The target was an antitoxin Xre/MbcA/ParS-like toxin-binding domain-containing protein from Pseudoalteromonas.

Target sequence: MSQEQDAWEKFLSLCQKGFISCTFSDELTEVCGGDANVASVVYYHNKDNALKWMRSKVPALKDKTPAFCARSDMPLLKTVLMSFPC

Starting nanobody, numbered sequentially along the chain: QVQLQESGGGLVQAGGSLRLSCAASGRTDSLIAMGWFRQAPGKEREFVAAVNLYFNRTYYADSVKGRFTISRDNAKNTVFLQMNSLKPEDTAVYYCAGLVRGMYVDIEEDYDYWGKGTQVTVSS

Computed backbone of the complex, before any changes:
């Protein structure tokens, strides 16, 4: 197991705990391509702005939206999420 | 819930070096980054350096890149700022700060915990 994968799993555990309190978790998970782990990370960083962020153009995603990347380039979305905070 | 304590500030001549330390205590497992900001007299507080605590990546303001190095003690929830080639323009109060959530390390308003600051004075 790489050190980076271990760090991701620890960070994901933190995000999953916070995701329990998300009142729109089903909608966010769907916008994240059905990936609840990705949704929990997006929620951790954005909280109530998570859906807005998913629909906003992001320079690190080559000016695409996270929602678009969740459907068409999930590896890029995950790579960018792993870089936060940056 | 998190307490931050800076140390290592002081008076130094231009060209000299100082090492600042910031010890974090309390619920430190909530932090995802730690950083340094500074405020010179009459100026707004500005970002200096930060480290992502999960992935250990480091970030620097352009004005200090190549001269300052942020590092951490993995076991002790302590970060350090090694400041080399100091200039009078580096004179400021240096604050340690702790980030619980946010996407960017240089957004002062996102930081939840702050130390009281330590004075660094660089004389010519």
């Amino acid at each position: 197991m790489s050190q980076e994968q271990d760090a991701w799993e620890k960070f994901l555990s933190l995000c999953q705990k916070g995701f329990i309190s998300c009142t729109f978790s089903d909608e966010l998970t769907e916008v994240c391509g059905g990936d609840a782990n990705v949704a929990s990370v997006v929620y951790y960083h954005n909280k109530d702005n998570a859906l807005k962020w998913m629909r906003s153009k992001v320079p690190a995603l080559k000016d695409k939206t996270p929602a678009f990347c969740a459907r068409s380039d999930m590896p890029l979305l995950k790579t960018v999420l792993m870089s936060f905070p940056c | 819930q998190v307490q931050l304590q800076e140390s290592g500030g002081g008076l130094v001549q231009a060209g000299g070096s100082l090492r600042l330390s910031c010890a974090a205590s309390g619920r430190t497992d909530s932090l995802i980054a730690m950083g340094w900001f500074r405020q010179a007299p009459g100026k707004e507080r500005e970002f200096v350096a930060a480290v992502n605590l999960y992935f250990n990546r480091t970030y620097y303001a352009d004005s200090v890149k190549g001269r300052f190095t942020i590092s951490r003690d993995n076991a002790k929830n302590t970060v350090f700022l090694q400041m080399n080639s100091l200039k009078p323009e580096d004179t400021a109060v240096y604050y340690c700060a702790g980030l619980v959530r946010g996407m960017y390390v240089d957004i002062e308003e996102d930081y939840d915990y702050w130390g009281k600051g330590t004075q660094v004075t660089v004389s010519s």

All structures and binding outcomes here were computed predictions, not measurements.

Round 1 introduced Tyr59Ile into the binder's CDR2, and under this variant interaction with the target was predicted to be strongly disfavoured. Tyr59 had rested against the target's terminal residue, Cys86, whereas the mutant could not be placed reliably on the target. A short, branched side chain probably could not replace the flat ring. The starting design remained the parent, the best design so far.

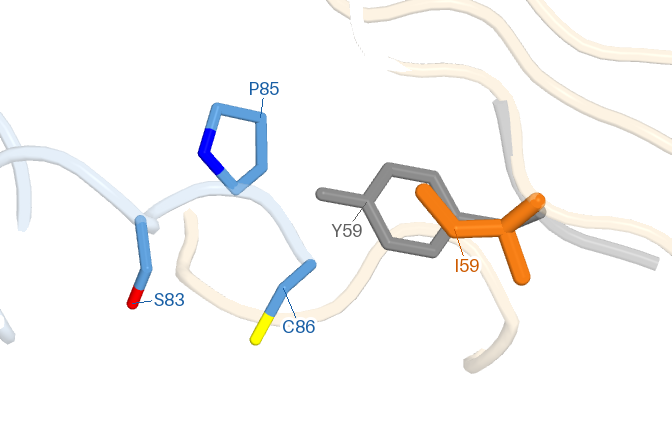
Tyr59Ile beside target Ser83, Pro85 and Cys86, with the old side chain gray, the new one orange and target residues blue. These views use one predicted model apiece and draw its polar contacts as dashes; only those that persist from model to model count as bonds in the text.

When Gly102Val was introduced into CDR3 in round 2, predicted binding was greatly weakened. Gly102 had formed a backbone hydrogen bond to target His45, and with valine no dependable complex emerged. Glycine permits close approach and unusual backbone angles, and the loop may have needed either.

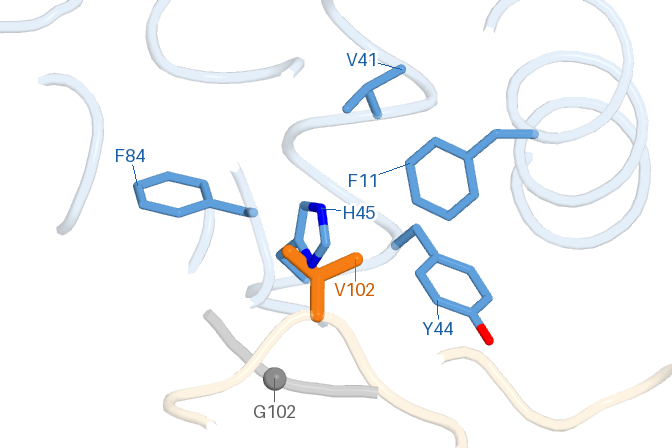
Gly102Val laid onto the parent's pose, with target Phe11, Val41, Tyr44, His45 and Phe84.

Relative to the parent, Tyr59Phe in round 3 gave an about equivalent predicted binder. Phenylalanine lay against target Cys86 just as tyrosine had. Together with the isoleucine result, this suggested that the aromatic ring mattered and the hydroxyl was dispensable. The parent kept Tyr59.

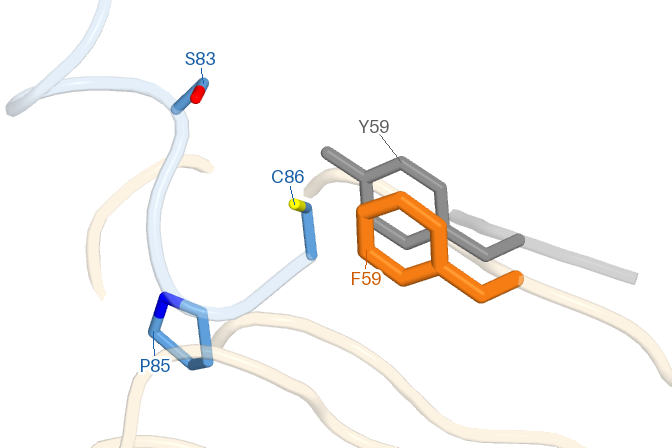
Tyr59Phe beside target Ser83, Pro85 and Cys86.

Under Val105Trp, in round 4, the modelled interaction was heavily disfavoured. Val105 in CDR3 had nestled against target Pro85 and Cys86 and shared a main-chain hydrogen bond with Cys86. The mutant's position was uncertain, perhaps because the bulky indole kept the two backbones from pairing.

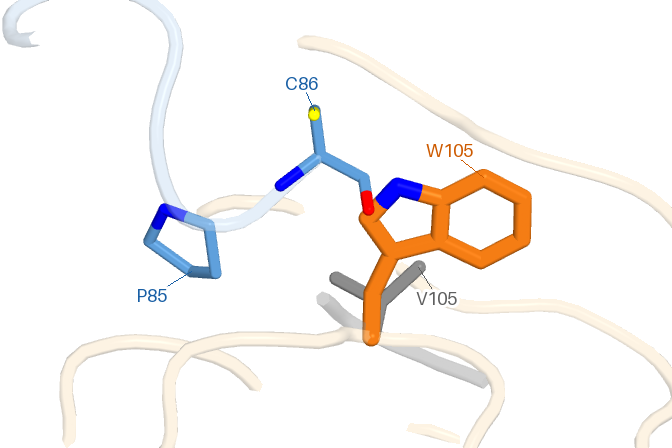
Val105Trp laid onto the parent's pose, with target Pro85 and Cys86.

With Ile32Ala in round 5, predicted binding fell sharply. Ile32 in CDR1 had touched both Tyr44 on a target helix and Pro85 in the target's tail. Alanine yielded no trustworthy binding mode, and its methyl group was probably too small to span these two hydrophobic surfaces.

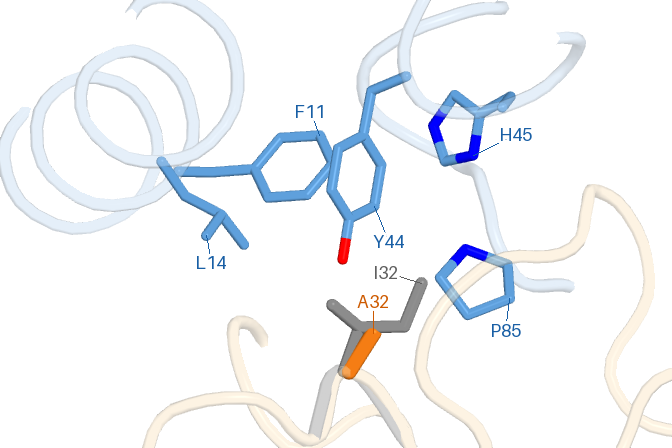
Ile32Ala laid onto the parent's pose, with target Phe11, Leu14, Tyr44, His45 and Pro85.

Round 6 tried Met103Trp, which made the nanobody a far poorer predicted binder. Met103 in CDR3 had lain among target His45, Trp53 and Phe84 while its backbone bonded to that of Cys86. The mutant had no reliable placement, suggesting that a rigid double ring could not follow a slim, flexible chain into this space.

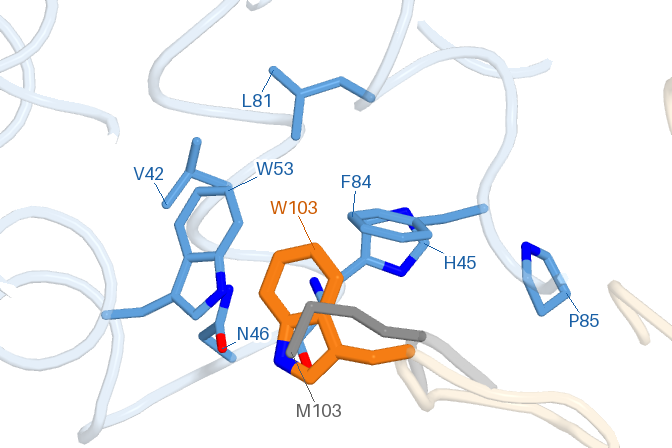
Met103Trp laid onto the parent's pose, with target Val42, His45, Asn46, Trp53, Leu81, Phe84 and Pro85.

Under Tyr54Asn, in round 7, interaction was predicted to be much less favourable. Tyr54 in CDR2 had covered the target's helical residues Lys10, Phe11 and Leu14. Small, polar asparagine presumably offered too little surface to this largely nonpolar patch, and the modelled complex became unreliable.

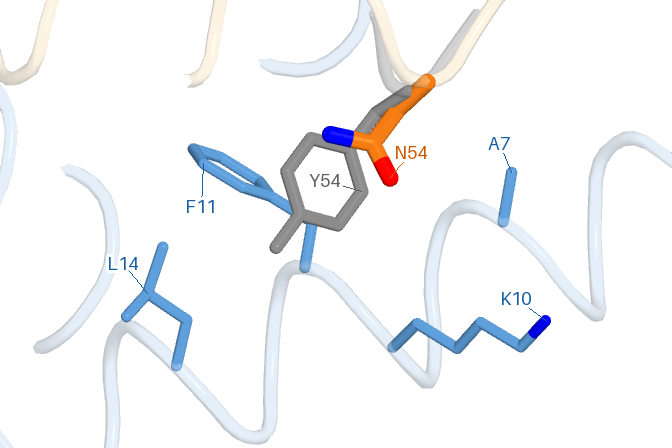
Tyr54Asn laid onto the parent's pose, with target Ala7, Lys10, Phe11 and Leu14.

When Ser30Glu was introduced into CDR1 in round 8, predicted binding improved. Serine and glutamate alike only grazed target Tyr44, and elsewhere the binder's Phe55 lost its packing against target Glu4. The contacts therefore did not explain the gain. The Ser30Glu design became the parent.

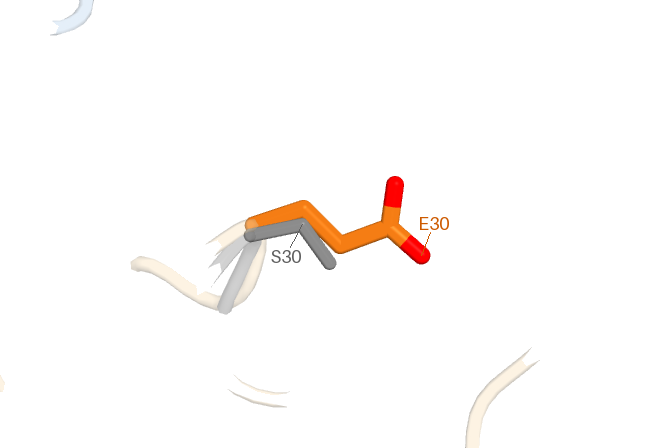
Ser30Glu, with no target residue close enough to be drawn.

Relative to this parent, Gly102Lys in round 9 gave a much poorer predicted binder. No credible arrangement replaced the one in which the glycine backbone bonded to target His45. A flexible, charged side chain thus fared like valine, suggesting that the difficulty lay in having a side chain at all.

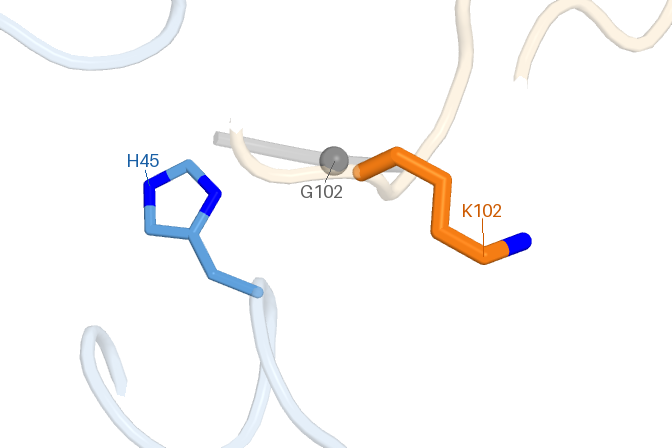
Gly102Lys laid onto the parent's pose, with target His45.

Under Tyr104Arg, in round 10, the computed interaction was strongly disfavoured. Tyr104 in CDR3 had leaned on target Cys86, between the two binder residues that bonded to the cysteine's backbone. Arginine left the pose in doubt, possibly because a mobile, charged chain supported this segment less well than a ring.

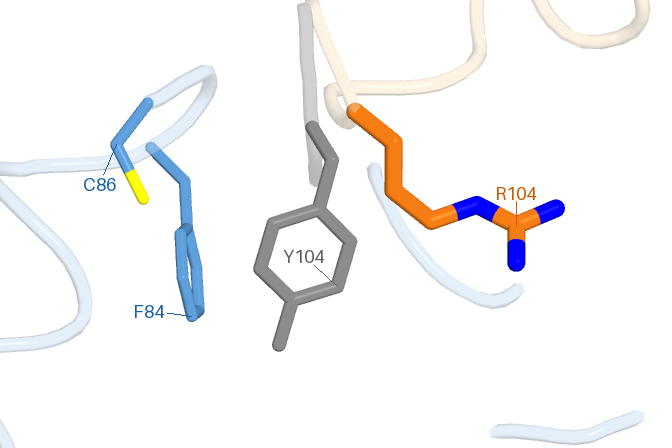
Tyr104Arg laid onto the parent's pose, with target Phe84 and Cys86.

When Arg101Val was introduced into CDR3 in round 11, predicted binding was weakened. Both residues lay against target Tyr44 and Lys47, so the contact partners did not account for the loss. Removing a positive charge near Lys47 might have been expected to help, but arginine's longer reach may have counted for more.

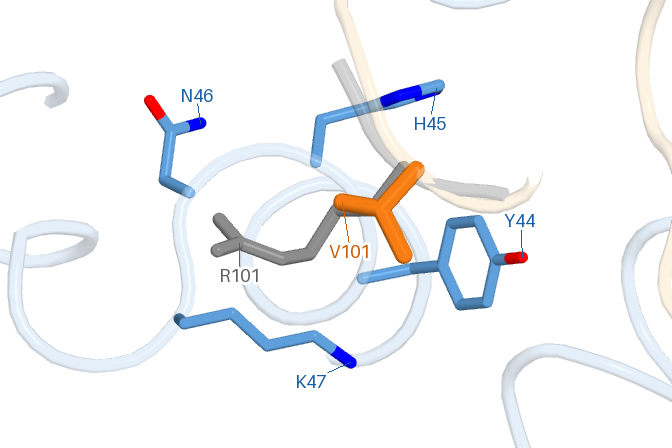
Arg101Val beside target Tyr44, His45, Asn46 and Lys47.

Round 12 brought Tyr104Asp, which made the nanobody a poorer predicted binder than the parent. Where tyrosine had packed against target Cys86, aspartate only brushed Pro85 and Cys86, and the binder's Asn52 also lost its packing against Pro85. The penalty was smaller than with arginine, but losses with both charges pointed to the value of the ring.

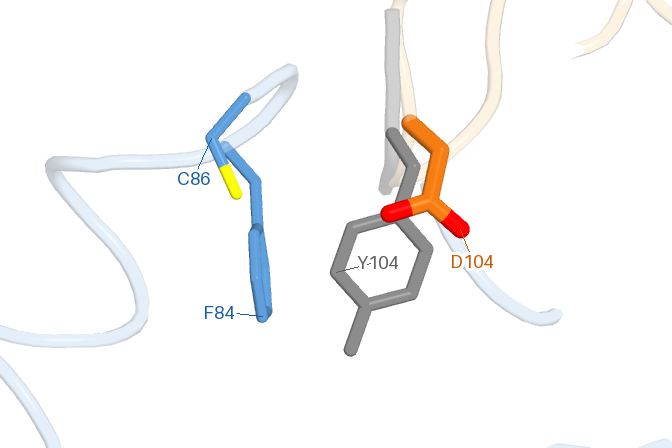
Tyr104Asp beside target Phe84 and Cys86.

Under Tyr54Arg, in round 13, interaction was predicted to be severely disfavoured, and no convincing complex formed. Arginine had the length that asparagine lacked, yet it also lacked the aromatic ring that had covered target Lys10, Phe11 and Leu14. Its charge may have been unwelcome beside Lys10 as well.

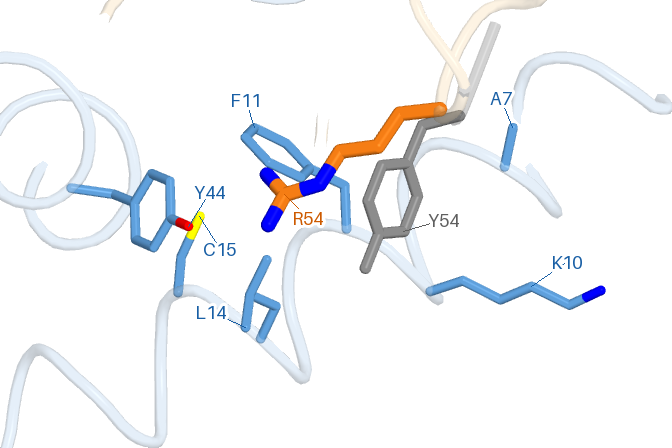
Tyr54Arg laid onto the parent's pose, with target Ala7, Lys10, Phe11, Leu14, Cys15 and Tyr44.

When Met103Lys was introduced in round 14, predicted binding improved. Lysine kept methionine's packing against target His45 and Phe84 and the main-chain bond to Cys86, gave up the contact with Trp53, and added a hydrogen bond to Asn46. Unlike tryptophan, it preserved a slender shape, and its polar tip plausibly supplied the gain.

That gain came despite changes elsewhere. The binder's Asn52 stopped packing against target Pro85, its Arg57 lost a hydrogen bond to the backbone of target Met82, and its framework Lys76 came near the like-charged target Lys10. The Ser30Glu/Met103Lys design became the parent.

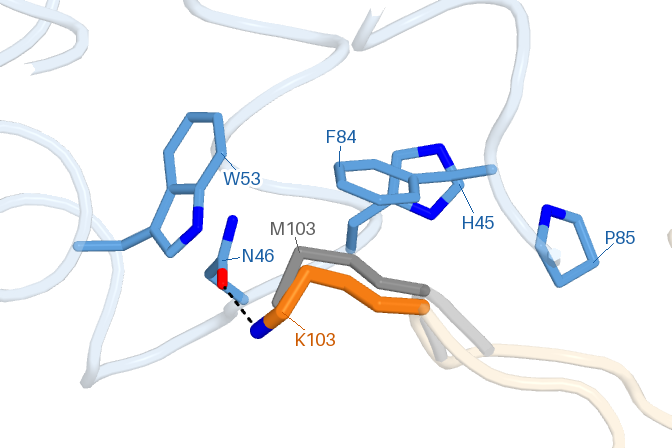
Met103Lys beside target His45, Asn46, Trp53, Phe84 and Pro85.

Relative to the new parent, Gly102Pro in round 15 gave a far poorer predicted binder, with no dependable pose. Proline restricts the backbone and lacks an amide hydrogen, either of which could have disturbed the bond to target His45. As with valine and lysine, the simplest inference was that this position needed glycine's small size or freedom.

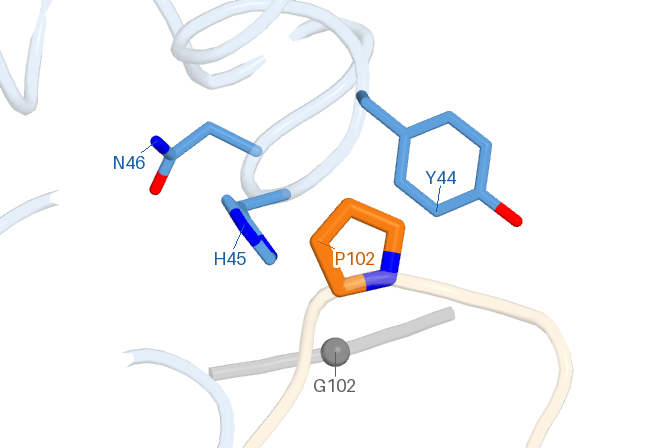
Gly102Pro laid onto the parent's pose, with target Tyr44, His45 and Asn46.

Under Tyr54Leu, in round 16, the modelled interaction was greatly disfavoured and the binder's placement uncertain. Leucine was nonpolar, yet it replaced tyrosine on target Lys10, Phe11 and Leu14 no more successfully than asparagine or arginine. Hydrophobicity alone seemed insufficient, and the patch probably needed the broad ring, perhaps with its hydroxyl.

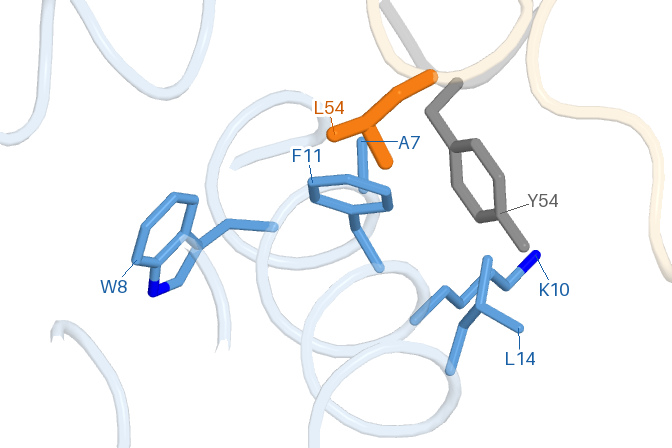
Tyr54Leu laid onto the parent's pose, with target Ala7, Trp8, Lys10, Phe11 and Leu14.

When Arg57Trp was introduced into CDR2 in round 17, predicted binding was greatly weakened and no reliable complex emerged. Arg57 had formed a salt bridge with target Glu4 in the starting design, but in this parent it only skimmed Glu4, Met82 and Ser83. Such light contacts did not explain so large a loss, although tryptophan's bulk or the missing charge near Glu4 may have contributed.

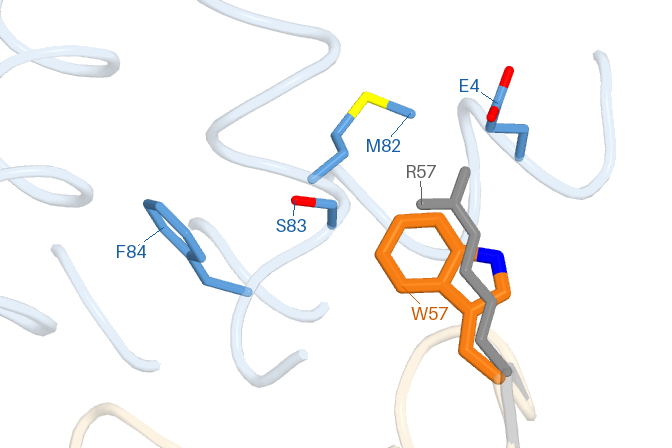
Arg57Trp laid onto the parent's pose, with target Glu4, Met82, Ser83 and Phe84.

The best design overall carried only Ser30Glu/Met103Lys. It had a confidently modelled interface and was predicted to bind far better than the starting nanobody.

Final sequence: QVQLQESGGGLVQAGGSLRLSCAASGRTDELIAMGWFRQAPGKEREFVAAVNLYFNRTYYADSVKGRFTISRDNAKNTVFLQMNSLKPEDTAVYYCAGLVRGKYVDIEEDYDYWGKGTQVTVSS

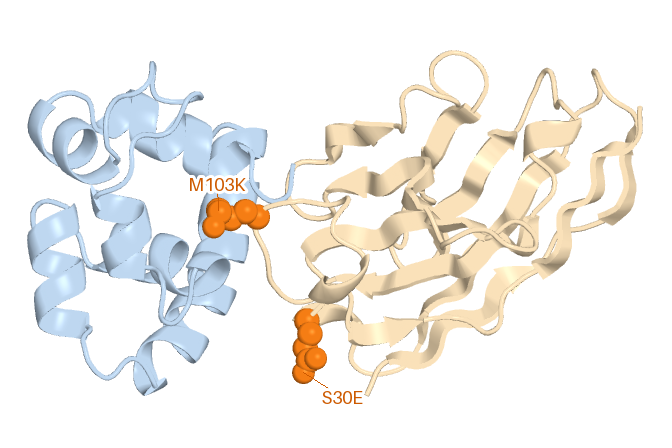
The whole final complex, with the target pale blue, the binder pale orange and the side chains that differ from the start as orange spheres.

The predictions favoured a binder that gripped the target's tail, from Phe84 to Cys86, together with the helix bearing Tyr44 and His45. Much of this hold ran through backbone hydrogen bonds, from binder positions 103 and 105 to Cys86, from Asn52 to Phe84 and Pro85, and from positions 100 to 102 to Tyr44 and His45. Around these bonds, the preferred binder residues were glycine at 102, compact valine at 105, isoleucine at 32, long arginine at 101, and slender lysine at 103, reaching target Asn46.

Aromatic rings were favoured at binder positions 59 and 104 against target Cys86, and tyrosine at 54 against target Lys10, Phe11 and Leu14. Phe55, which was never varied, covered neighbouring target Ala7, Trp8 and Met82. At the edge, glutamate at 30 and arginine at 57 were preferred for reasons the contacts left unclear. The predictions argued against replacing Gly102, shrinking Ile32, exchanging the rings at 54, 59 or 104 for nonaromatic side chains, and placing tryptophan at 57, 103 or 105.